# Substitutions in an antibody Fv against a DUF3892 domain-containing protein

The target is a DUF3892 domain-containing protein: MATYRIICTNQEPASQPPKHAHIVSVGVGTTTEHYNQRFTLSQVIIMMTNGDRFYTLGVKSGKTAWVEKYYCSYCRQYHIKSAADAVEDNNLDSLPYCKI

The starting Fv, with each chain numbered sequentially: VH: EVQLQESGPSLVKPSQTLSLTCSVTGDSVSSYVQSWIRKFPGNKLEYMGYIDEDGYTNYHPSLKSRISITRDTSKNQYYLQLNSVTTEDTATYYCASGFGDVWGAGTTVTVSS VL: DIVLTQSPATLSVTPGDSVSLSCRASQSEDGLVHWYQQKSHESPRLLIKYIPTLQSGIPSRFSGSGSGTDFTLSINSVETEDFGMYFCQQLNLQQFTFGGGTKLEIK

Structure prediction before any mutation:
């Protein structure tokens, strides 16, 4: 079991109703400047099922938030979101997009 | 660390149900995903399925109609049931923590008349 | 169905040789890949978890690489204790699949 810091994400609109953006990949790393590795959403879900954990760290707040998986019945697949106690600067949606 | 040990019959007749137990020590059976994997004669491995820490199961599509994985947290054990066995189910059966992080010793089950 | 094809089926080498074991997926599914070793009369042992991560206690002569459909386990300078079976495993959301195995044996 390992713990990973997500420092960036990539999102795409859902192709199924209701239409909404969701995270399709993440970058993990030890600093905010460079990710060490990227994982697709499906890889993250498999890793979390295997007991690995993902978190974010708000640069301004200094606070962490855990990442949770949830099942979307419309997409019929799992997605990820920030835990309910996330704040503005440590929410997954507040992270920059991963640079190629 | 975590240790796993399989137990159950070594011989099962065709059409019967194969029932195996995995005893877990060194950690709780509900702390990780717990898997069943089998190895056929000829060294072919098949991932049969898992039970997660919340009790949800996932099974290999070819086995879904006849497999059941359950657990008993008070005994720190989890179980495999495989219904309607045939000679093609003859294999060494392993329990494993995670998706294959740590494996039990394995138990050989022969399906024969 | 996803098929993992491991090649060669048997690889005969002398201790000290460096070797590469191939694992090829029939299609790319963004799966994670593990590598296992199984010596005679032993249970499988996890070597590489989520290529390329080497597991604790596994010698650094082992390494995993690859992406997409082509994956490789490399052993730099094979030692006598390395002989046995090697399996790759792909994990994707639909199913977990093992390759057919490569037997590493002494020449």
């Amino acid at each position: 079991m390992a713990t990973y810091r997500i420092i960036c994400t990539n999102q795409e609109p859902a192709s199924q109703p209701p239409k909404h953006a969701h995270i399709v990949s993440v970058g993990v790393g030890t600093t905010t400047e460079h990710y060490n590795q990227r994982f697709t959403l499906s890889q993250v879900i498999i890793m979390m099922t295997n007991g690995d954990r993902f978190y974010t760290l708000g640069v301004k707040s200094g606070k962490t938030a855990w990442v949770e998986k949830y099942y979307c019945s419309y997409c019929r697949q799992y997605h990820i979101k920030s835990a309910a106690d996330a704040v503005e600067d440590n929410n997954l949606d507040s992270l920059p997009y991963c640079k190629i | 660390e975590v240790q796993l040990q399989e137990s159950g019959p070594s011989l099962v007749k065709p059409s019967q149900t194969l029932s195996l137990t995995c005893s877990v020590t060194g950690d709780s059976v509900s702390s990780y995903v717990q898997s069943w994997i089998r190895k056929f004669p000829g060294n072919k491995l098949e991932y049969m399925g898992y039970i997660d820490e919340d009790g949800y199961t996932n099974y290999h599509p070819s086995l879904k109609s006849r497999i059941s994985i359950t657990r008993d947290t008070s005994k720190n054990q989890y179980y495999l049931q495989l219904n309607s066995v045939t000679t093609e189910d003859t294999a060494t059966y392993y329990c494993a923590s995670g998706f294959g992080d740590v494996w039990g010793a394995g138990t050989t089950v022969t399906v024969s008349s | 169905d996803i098929v993992l094809t491991q090649s060669p089926a048997t690889l005969s080498v002398t201790p000290g040789d460096s070797v590469s074991l191939s694992c090829r997926a029939s299609q790319s599914e963004d799966g994670l890949v593990h590598w296992y070793q199984q010596k005679s009369h032993e249970s499988p042992r996890l070597l590489i978890k989520y290529i390329p991560t080497l597991q604790s206690g596994i010698p650094s002569r082992f390494s995993g690489s690859g992406s997409g459909t082509d994956f490789t386990l490399s052993i730099n300078s094979v030692e006598t204790e390395d002989f046995g079976m090697y399996f790759c495993q792909q994990l994707n959301l639909q199913q977990f699949t093992f390759g057919g195995g490569t037997k590493l044996e002494i020449k």

Nothing here was measured; all structures and binding effects are computational predictions.

1. The first trial is VH Phe99Ser + VL Asp30His + VL Tyr50Leu. In the starting design, our parent, VH Phe99 lies against target Ile46, Thr49 and Asn50, VL Asp30 meets Thr40 and Gln43, and VL Tyr50 covers Met47 while hydrogen-bonding to Asn50 and Asp52. Relative to the parent, the set is predicted to strongly disfavor complex formation. No reliable pose emerges. Removing two interface rings is a plausible cause, though the substitutions cannot be separated. The parent stays.

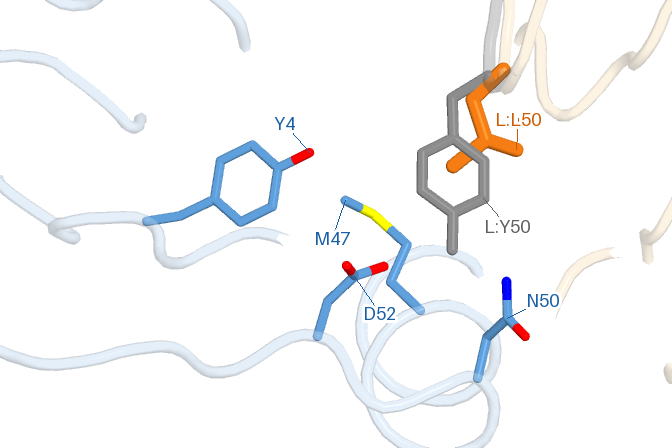
VL Tyr50Leu laid onto the parent's pose, with the old side chain gray, the new one orange, and target Tyr4, Met47, Asn50 and Asp52 blue. Throughout, dashed lines are the polar contacts of just the one model drawn; only those that persist from model to model count as bonds in the text.

2. Next comes VH Ser31Arg + VL Leu32Phe. The serine has no steady partner, while the CDR-L1 leucine rests on Gln43, Ile46 and Met47 of the target helix. Predicted binding goes up, and this becomes the parent. The phenylalanine keeps those contacts and adds target Phe39, probably filling the hydrophobic patch better; the arginine only grazes target Met1. Elsewhere, gains include a salt bridge from VH Glu53 to target Lys69, while VL Asp30 loses its bond to Gln43.

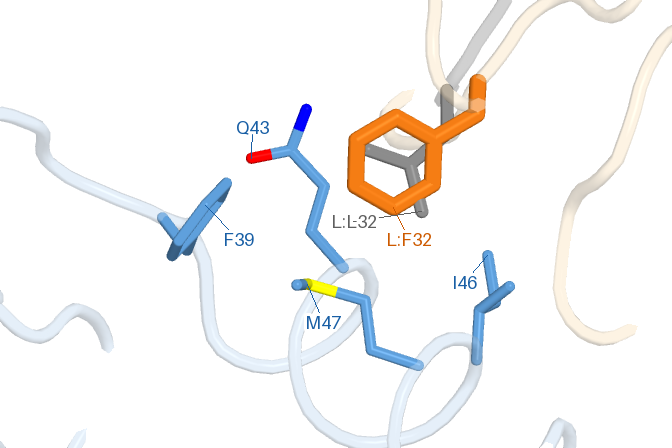
VL Leu32Phe with target Phe39, Gln43, Ile46 and Met47.

3. In VH Val33Asn + VH Tyr56Val + VL Gly31His, the original valine packs and pairs backbones with target Thr49, the tyrosine brushes Tyr78, and the glycine backbone hydrogen-bonds to Gln43. As modelled, the variant may well bind less avidly, and it is dropped. The asparagine preserves the Thr49 contacts, but the Tyr78 contact and Gln43 bond disappear. Either loss could contribute.

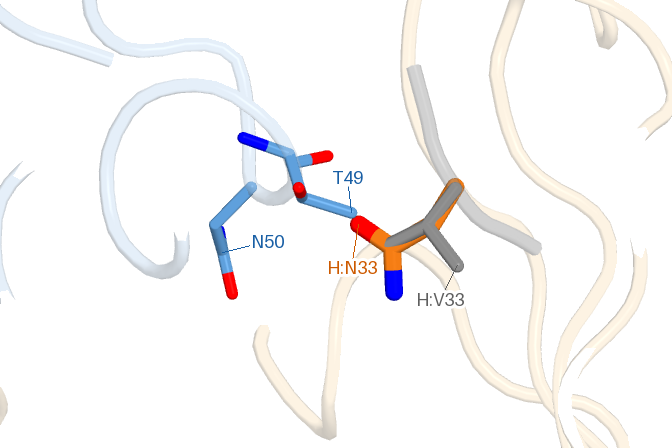
VH Val33Asn with target Thr49 and Asn50.

4. VH Asp101Leu + VL Gly31Val changes two hydrogen-bonding residues, the CDR-H3 aspartate at target Asn50 and the CDR-L1 glycine at Gln43. For binding, the pair is predicted to be highly detrimental, so the parent stands. Both bonds give way to glancing contacts, and VH Val33 loses its backbone bond to target Thr49. Leucine cannot replace a carboxylate as an acceptor. Both replacements of the glycine lose the Gln43 bond, suggesting that this loop position accommodates a side chain poorly.

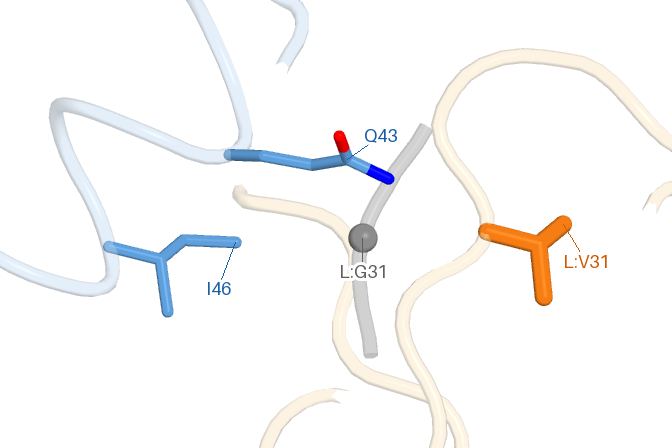
VL Gly31Val with target Gln43 and Ile46.

5. VH Tyr32His + VH Val33Tyr alters CDR-H1, where the tyrosine touches target Met1, Asn50 and Gly51 and the valine holds Thr49. With these substitutions, binding is expected to be severely compromised, and neither is kept. The histidine finds no lasting contact. The new tyrosine still bonds to Thr49, but the backbone pairing is gone, as are the VH Glu53 salt bridge and VH Asp101 hydrogen bond. Its bulk may push VH out of position.

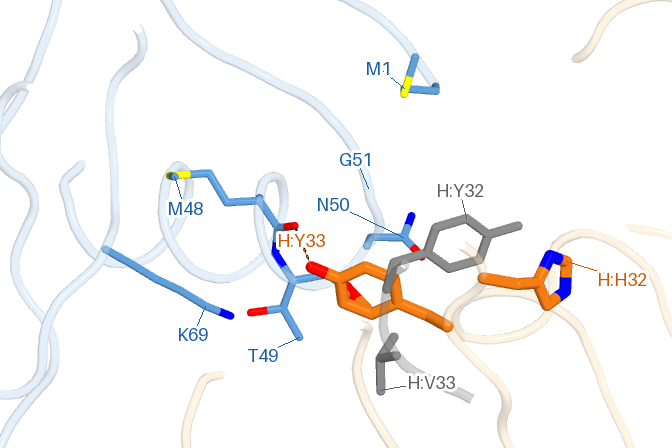
VH Tyr32His + VH Val33Tyr with target Met1, Thr49, Asn50, Gly51 and Lys69.

6. This trial combines VH Tyr56Arg + VL Asp30Glu + VL Leu93Phe. The tyrosine skims target Tyr78, the aspartate sits on Thr40, and the CDR-L3 leucine spans Ser42, Ile45 and Ile46. In the prediction, the combination seems to disfavor complex formation, leaving the parent in place. The arginine gains a hydrogen bond to Tyr78, but the glutamate makes only faint contacts and the phenylalanine misses Ser42. A poorer VL fit may outweigh the new bond.

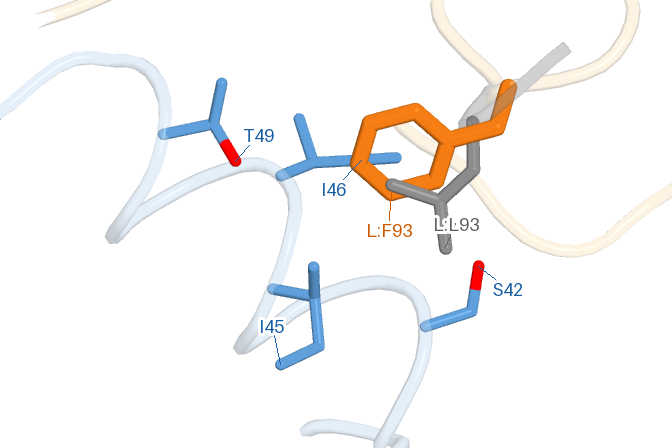
VL Leu93Phe with target Ser42, Ile45, Ile46 and Thr49.

7. VH Arg31His + VH Gly98Tyr replaces residues that just reach target Met1 and Asn50, respectively. Computed binding is sharply down against the parent, which is retained. The histidine makes no stable contact. The tyrosine settles on target Asn50 and Gly51, but VH Tyr32 loses Met1 and Gly51, and the backbone bond to Thr49 breaks. The added CDR-H3 ring probably crowds CDR-H1 aside.

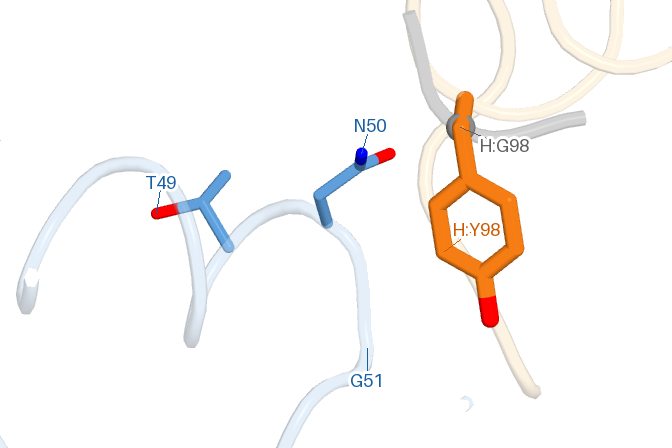
VH Gly98Tyr with target Thr49, Asn50 and Gly51.

8. VL Tyr50Asn is tested alone. This CDR-L2 tyrosine packs against target Met47 and Asp52 and hydrogen-bonds to Asn50 and Asp52. The variant is predicted to bind far less avidly and is discarded. The asparagine loses all those contacts, merely brushing target Gln37 and Phe39, and VL Leu91 comes off Ile46. Although polar, asparagine appears to lack the necessary reach and packing surface.

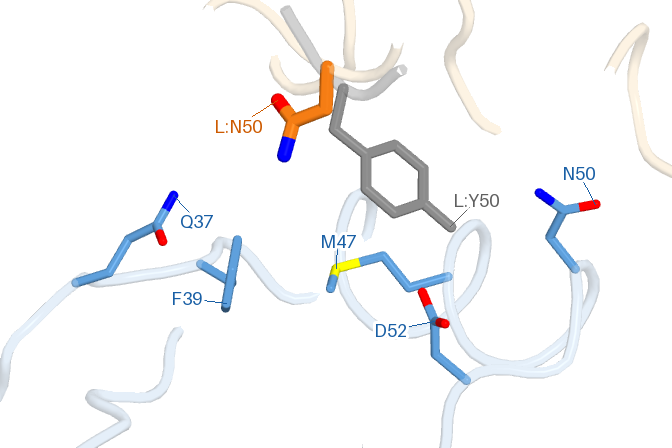
VL Tyr50Asn with target Gln37, Phe39, Met47, Asn50 and Asp52.

9. VL Leu93Val shortens the side chain lying across target Ser42, Ile45 and Ile46. For predicted binding this is detrimental, so leucine stays. Valine reaches only Ile45. Since phenylalanine also sheds a contact here, leucine's length and shape seem to matter beyond its hydrophobicity.

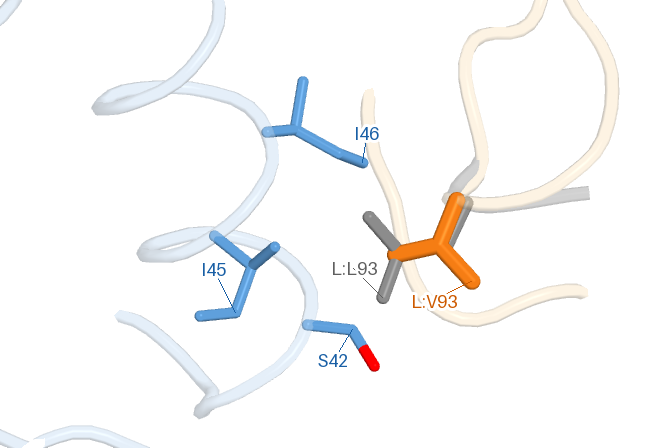
VL Leu93Val with target Ser42, Ile45 and Ile46.

10. VL Glu29Phe replaces a CDR-L1 glutamate that has no regular contact with the target. If it were made, binding would be expected to improve, and it enters the parent. The phenylalanine has no steady target partner either. However, neighbouring VL Asp30 now packs against target Ser42 and VH Tyr50 against Thr49, while VH Val33 loses its backbone bond. Direct contacts do not explain the gain; altered loop shape or charge might.

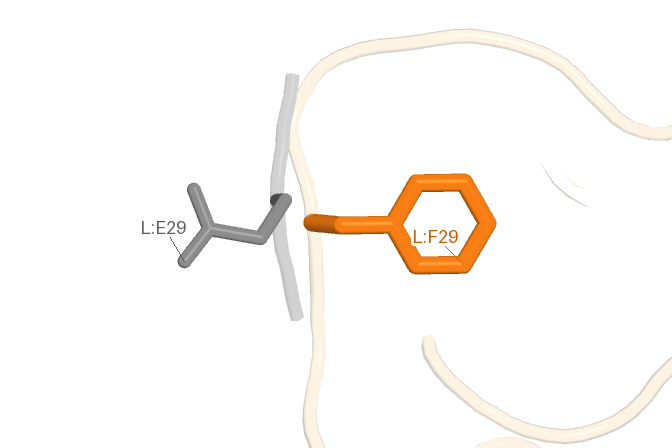
VL Glu29Phe, with no target residue near enough to draw.

11. In VH Gly98Arg + VL Asp30Asn + VL Leu93Phe, the glycine lightly touches target Asn50, the aspartate hydrogen-bonds to Thr40 and Ser42, and the leucine covers Ser42, Ile45 and Ile46. Relative to the parent, the set is computed to disfavor the complex heavily and is not adopted. The variant cannot be placed with confidence, so its contacts offer no explanation. A large residue at VH 98 and phenylalanine at VL 93 have each accompanied earlier losses.

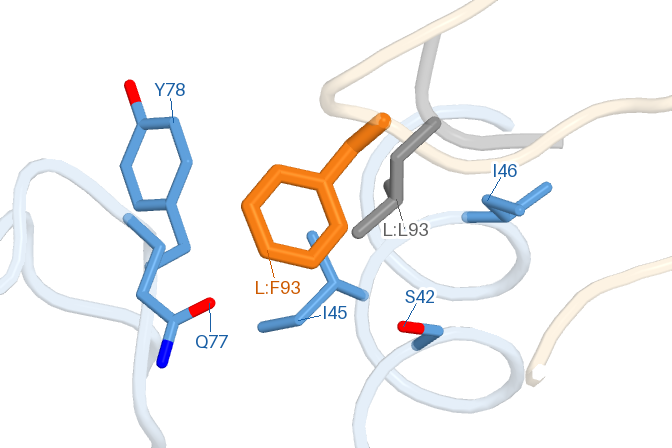
VL Leu93Phe with target Ser42, Ile45, Ile46, Gln77 and Tyr78.

12. VH Phe99Asn + VL Tyr50Phe changes the ring over target Ile46, Thr49 and Asn50, and the tyrosine bonded to Asn50 and Asp52. Predicted binding falls steeply, and the parent is unchanged. The asparagine retains only its Asn50 contacts, backbone bond included. The new phenylalanine still covers target Met47 but loses both hydrogen bonds. That points to the missing hydroxyl, though this trial does not isolate it.

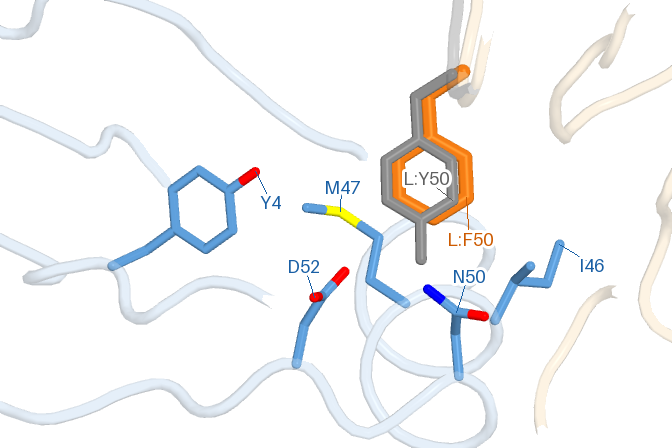
VL Tyr50Phe with target Tyr4, Ile46, Met47, Asn50 and Asp52.

13. VL Asn92Thr swaps a CDR-L3 residue at the fringe of target Ile46. The variant is expected to bind about as before and is not carried forward. Threonine is just as peripheral, and shifts elsewhere may cancel: VH Val33 regains its backbone bond to target Thr49, for example, while VH Phe99 leaves Ile46.

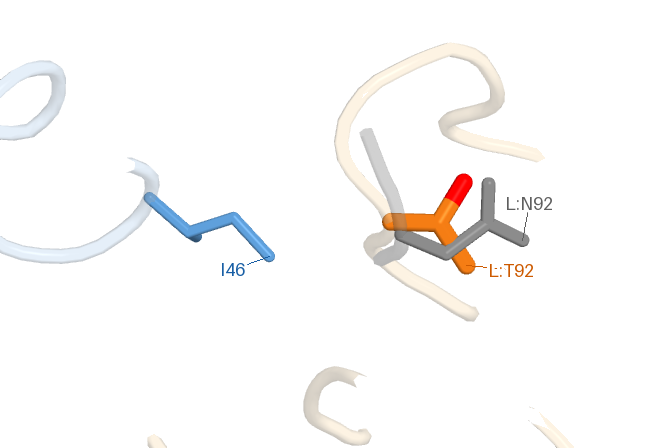
VL Asn92Thr with target Ile46.

14. In VH Tyr32Arg + VH Val33Ala + VH Phe99Leu, the parent's tyrosine grazes target Met1 and Gly51, its valine rests on Thr49, and its phenylalanine touches Ile46, Thr49 and Asn50. With all three made, modelled binding is improved, giving a new parent. The arginine packs along target Met1, Asn50 and Gly51 and bonds to the Asn50 backbone. The alanine restores backbone pairing with Thr49, and the leucine keeps only the Asn50 packing and backbone bond. A long donor beside a small residue may seat CDR-H1 better, but no single substitution can take the credit.

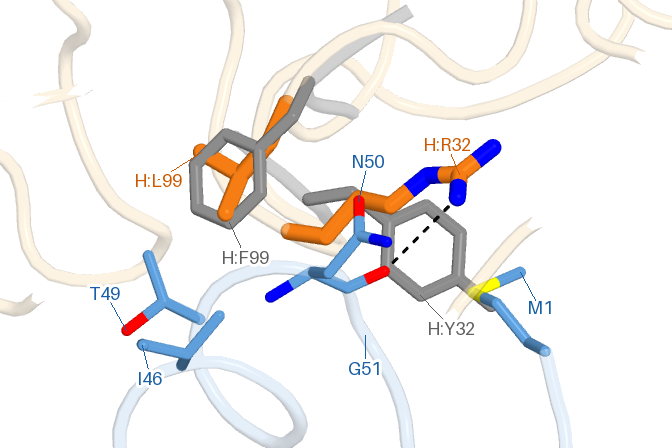
VH Tyr32Arg + VH Phe99Leu with target Met1, Ile46, Thr49, Asn50 and Gly51.

15. VH Arg31Ser restores the starting residue where arginine now lies against target Met1. In the prediction, this seems to leave complex formation essentially unaffected, and the parent keeps arginine. Serine loses the Met1 contact, which is apparently worth little. This suggests that VL Leu32Phe drove the gain in trial 2, although the background has since changed.

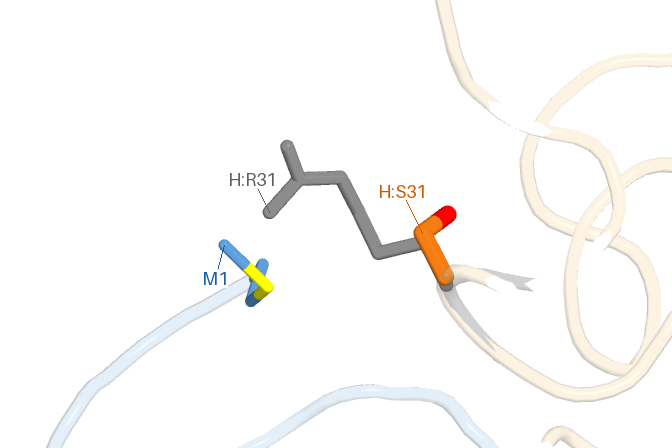
VH Arg31Ser with target Met1.

The best design comes from trial 14 and carries VH Ser31Arg + VH Tyr32Arg + VH Val33Ala + VH Phe99Leu + VL Glu29Phe + VL Leu32Phe. Its interface is confidently modelled, and its predicted binding is far better than at the start.

Its sequence is: VH: EVQLQESGPSLVKPSQTLSLTCSVTGDSVSRRAQSWIRKFPGNKLEYMGYIDEDGYTNYHPSLKSRISITRDTSKNQYYLQLNSVTTEDTATYYCASGLGDVWGAGTTVTVSS VL: DIVLTQSPATLSVTPGDSVSLSCRASQSFDGFVHWYQQKSHESPRLLIKYIPTLQSGIPSRFSGSGSGTDFTLSINSVETEDFGMYFCQQLNLQQFTFGGGTKLEIK

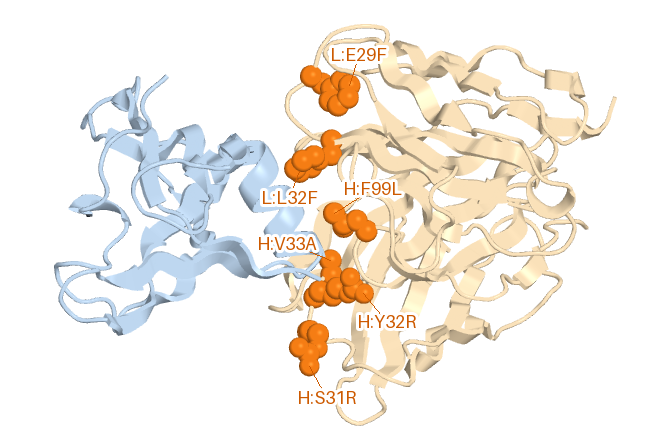
The final complex, with the target pale blue, the binder pale orange and side chains that differ from the start as orange spheres.

The predictions favor a binder that covers the hydrophobic face of the target helix, Ile45, Ile46 and Met47, and hydrogen-bonds at both ends. VL supplies the packing through aromatic Phe32, aliphatic Leu91 and Leu93, and Tyr50, which also bonds to target Asn50 and Asp52. VL Asp30 and Gly31 secure target Thr40, Ser42 and Gln43, while VL Phe29 seems to help indirectly.

At the other end, around target Thr49 and Asn50, the favored VH combination is Arg32, a small Ala33 and hydrophobic Leu99, supported by Asp101 and by the salt bridge from Glu53 to target Lys69. VH 31 and VL 92 tolerate the single substitutions tried. The predictions argue most directly against shortening VL Tyr50 or Leu93. Less certainly, since the evidence comes from combined substitutions, they discourage removing the VL Tyr50 hydroxyl or VH Asp101 carboxylate, making VH 99 small and polar, and adding bulk at VH 33, VH 98, VL 31 or VL 93.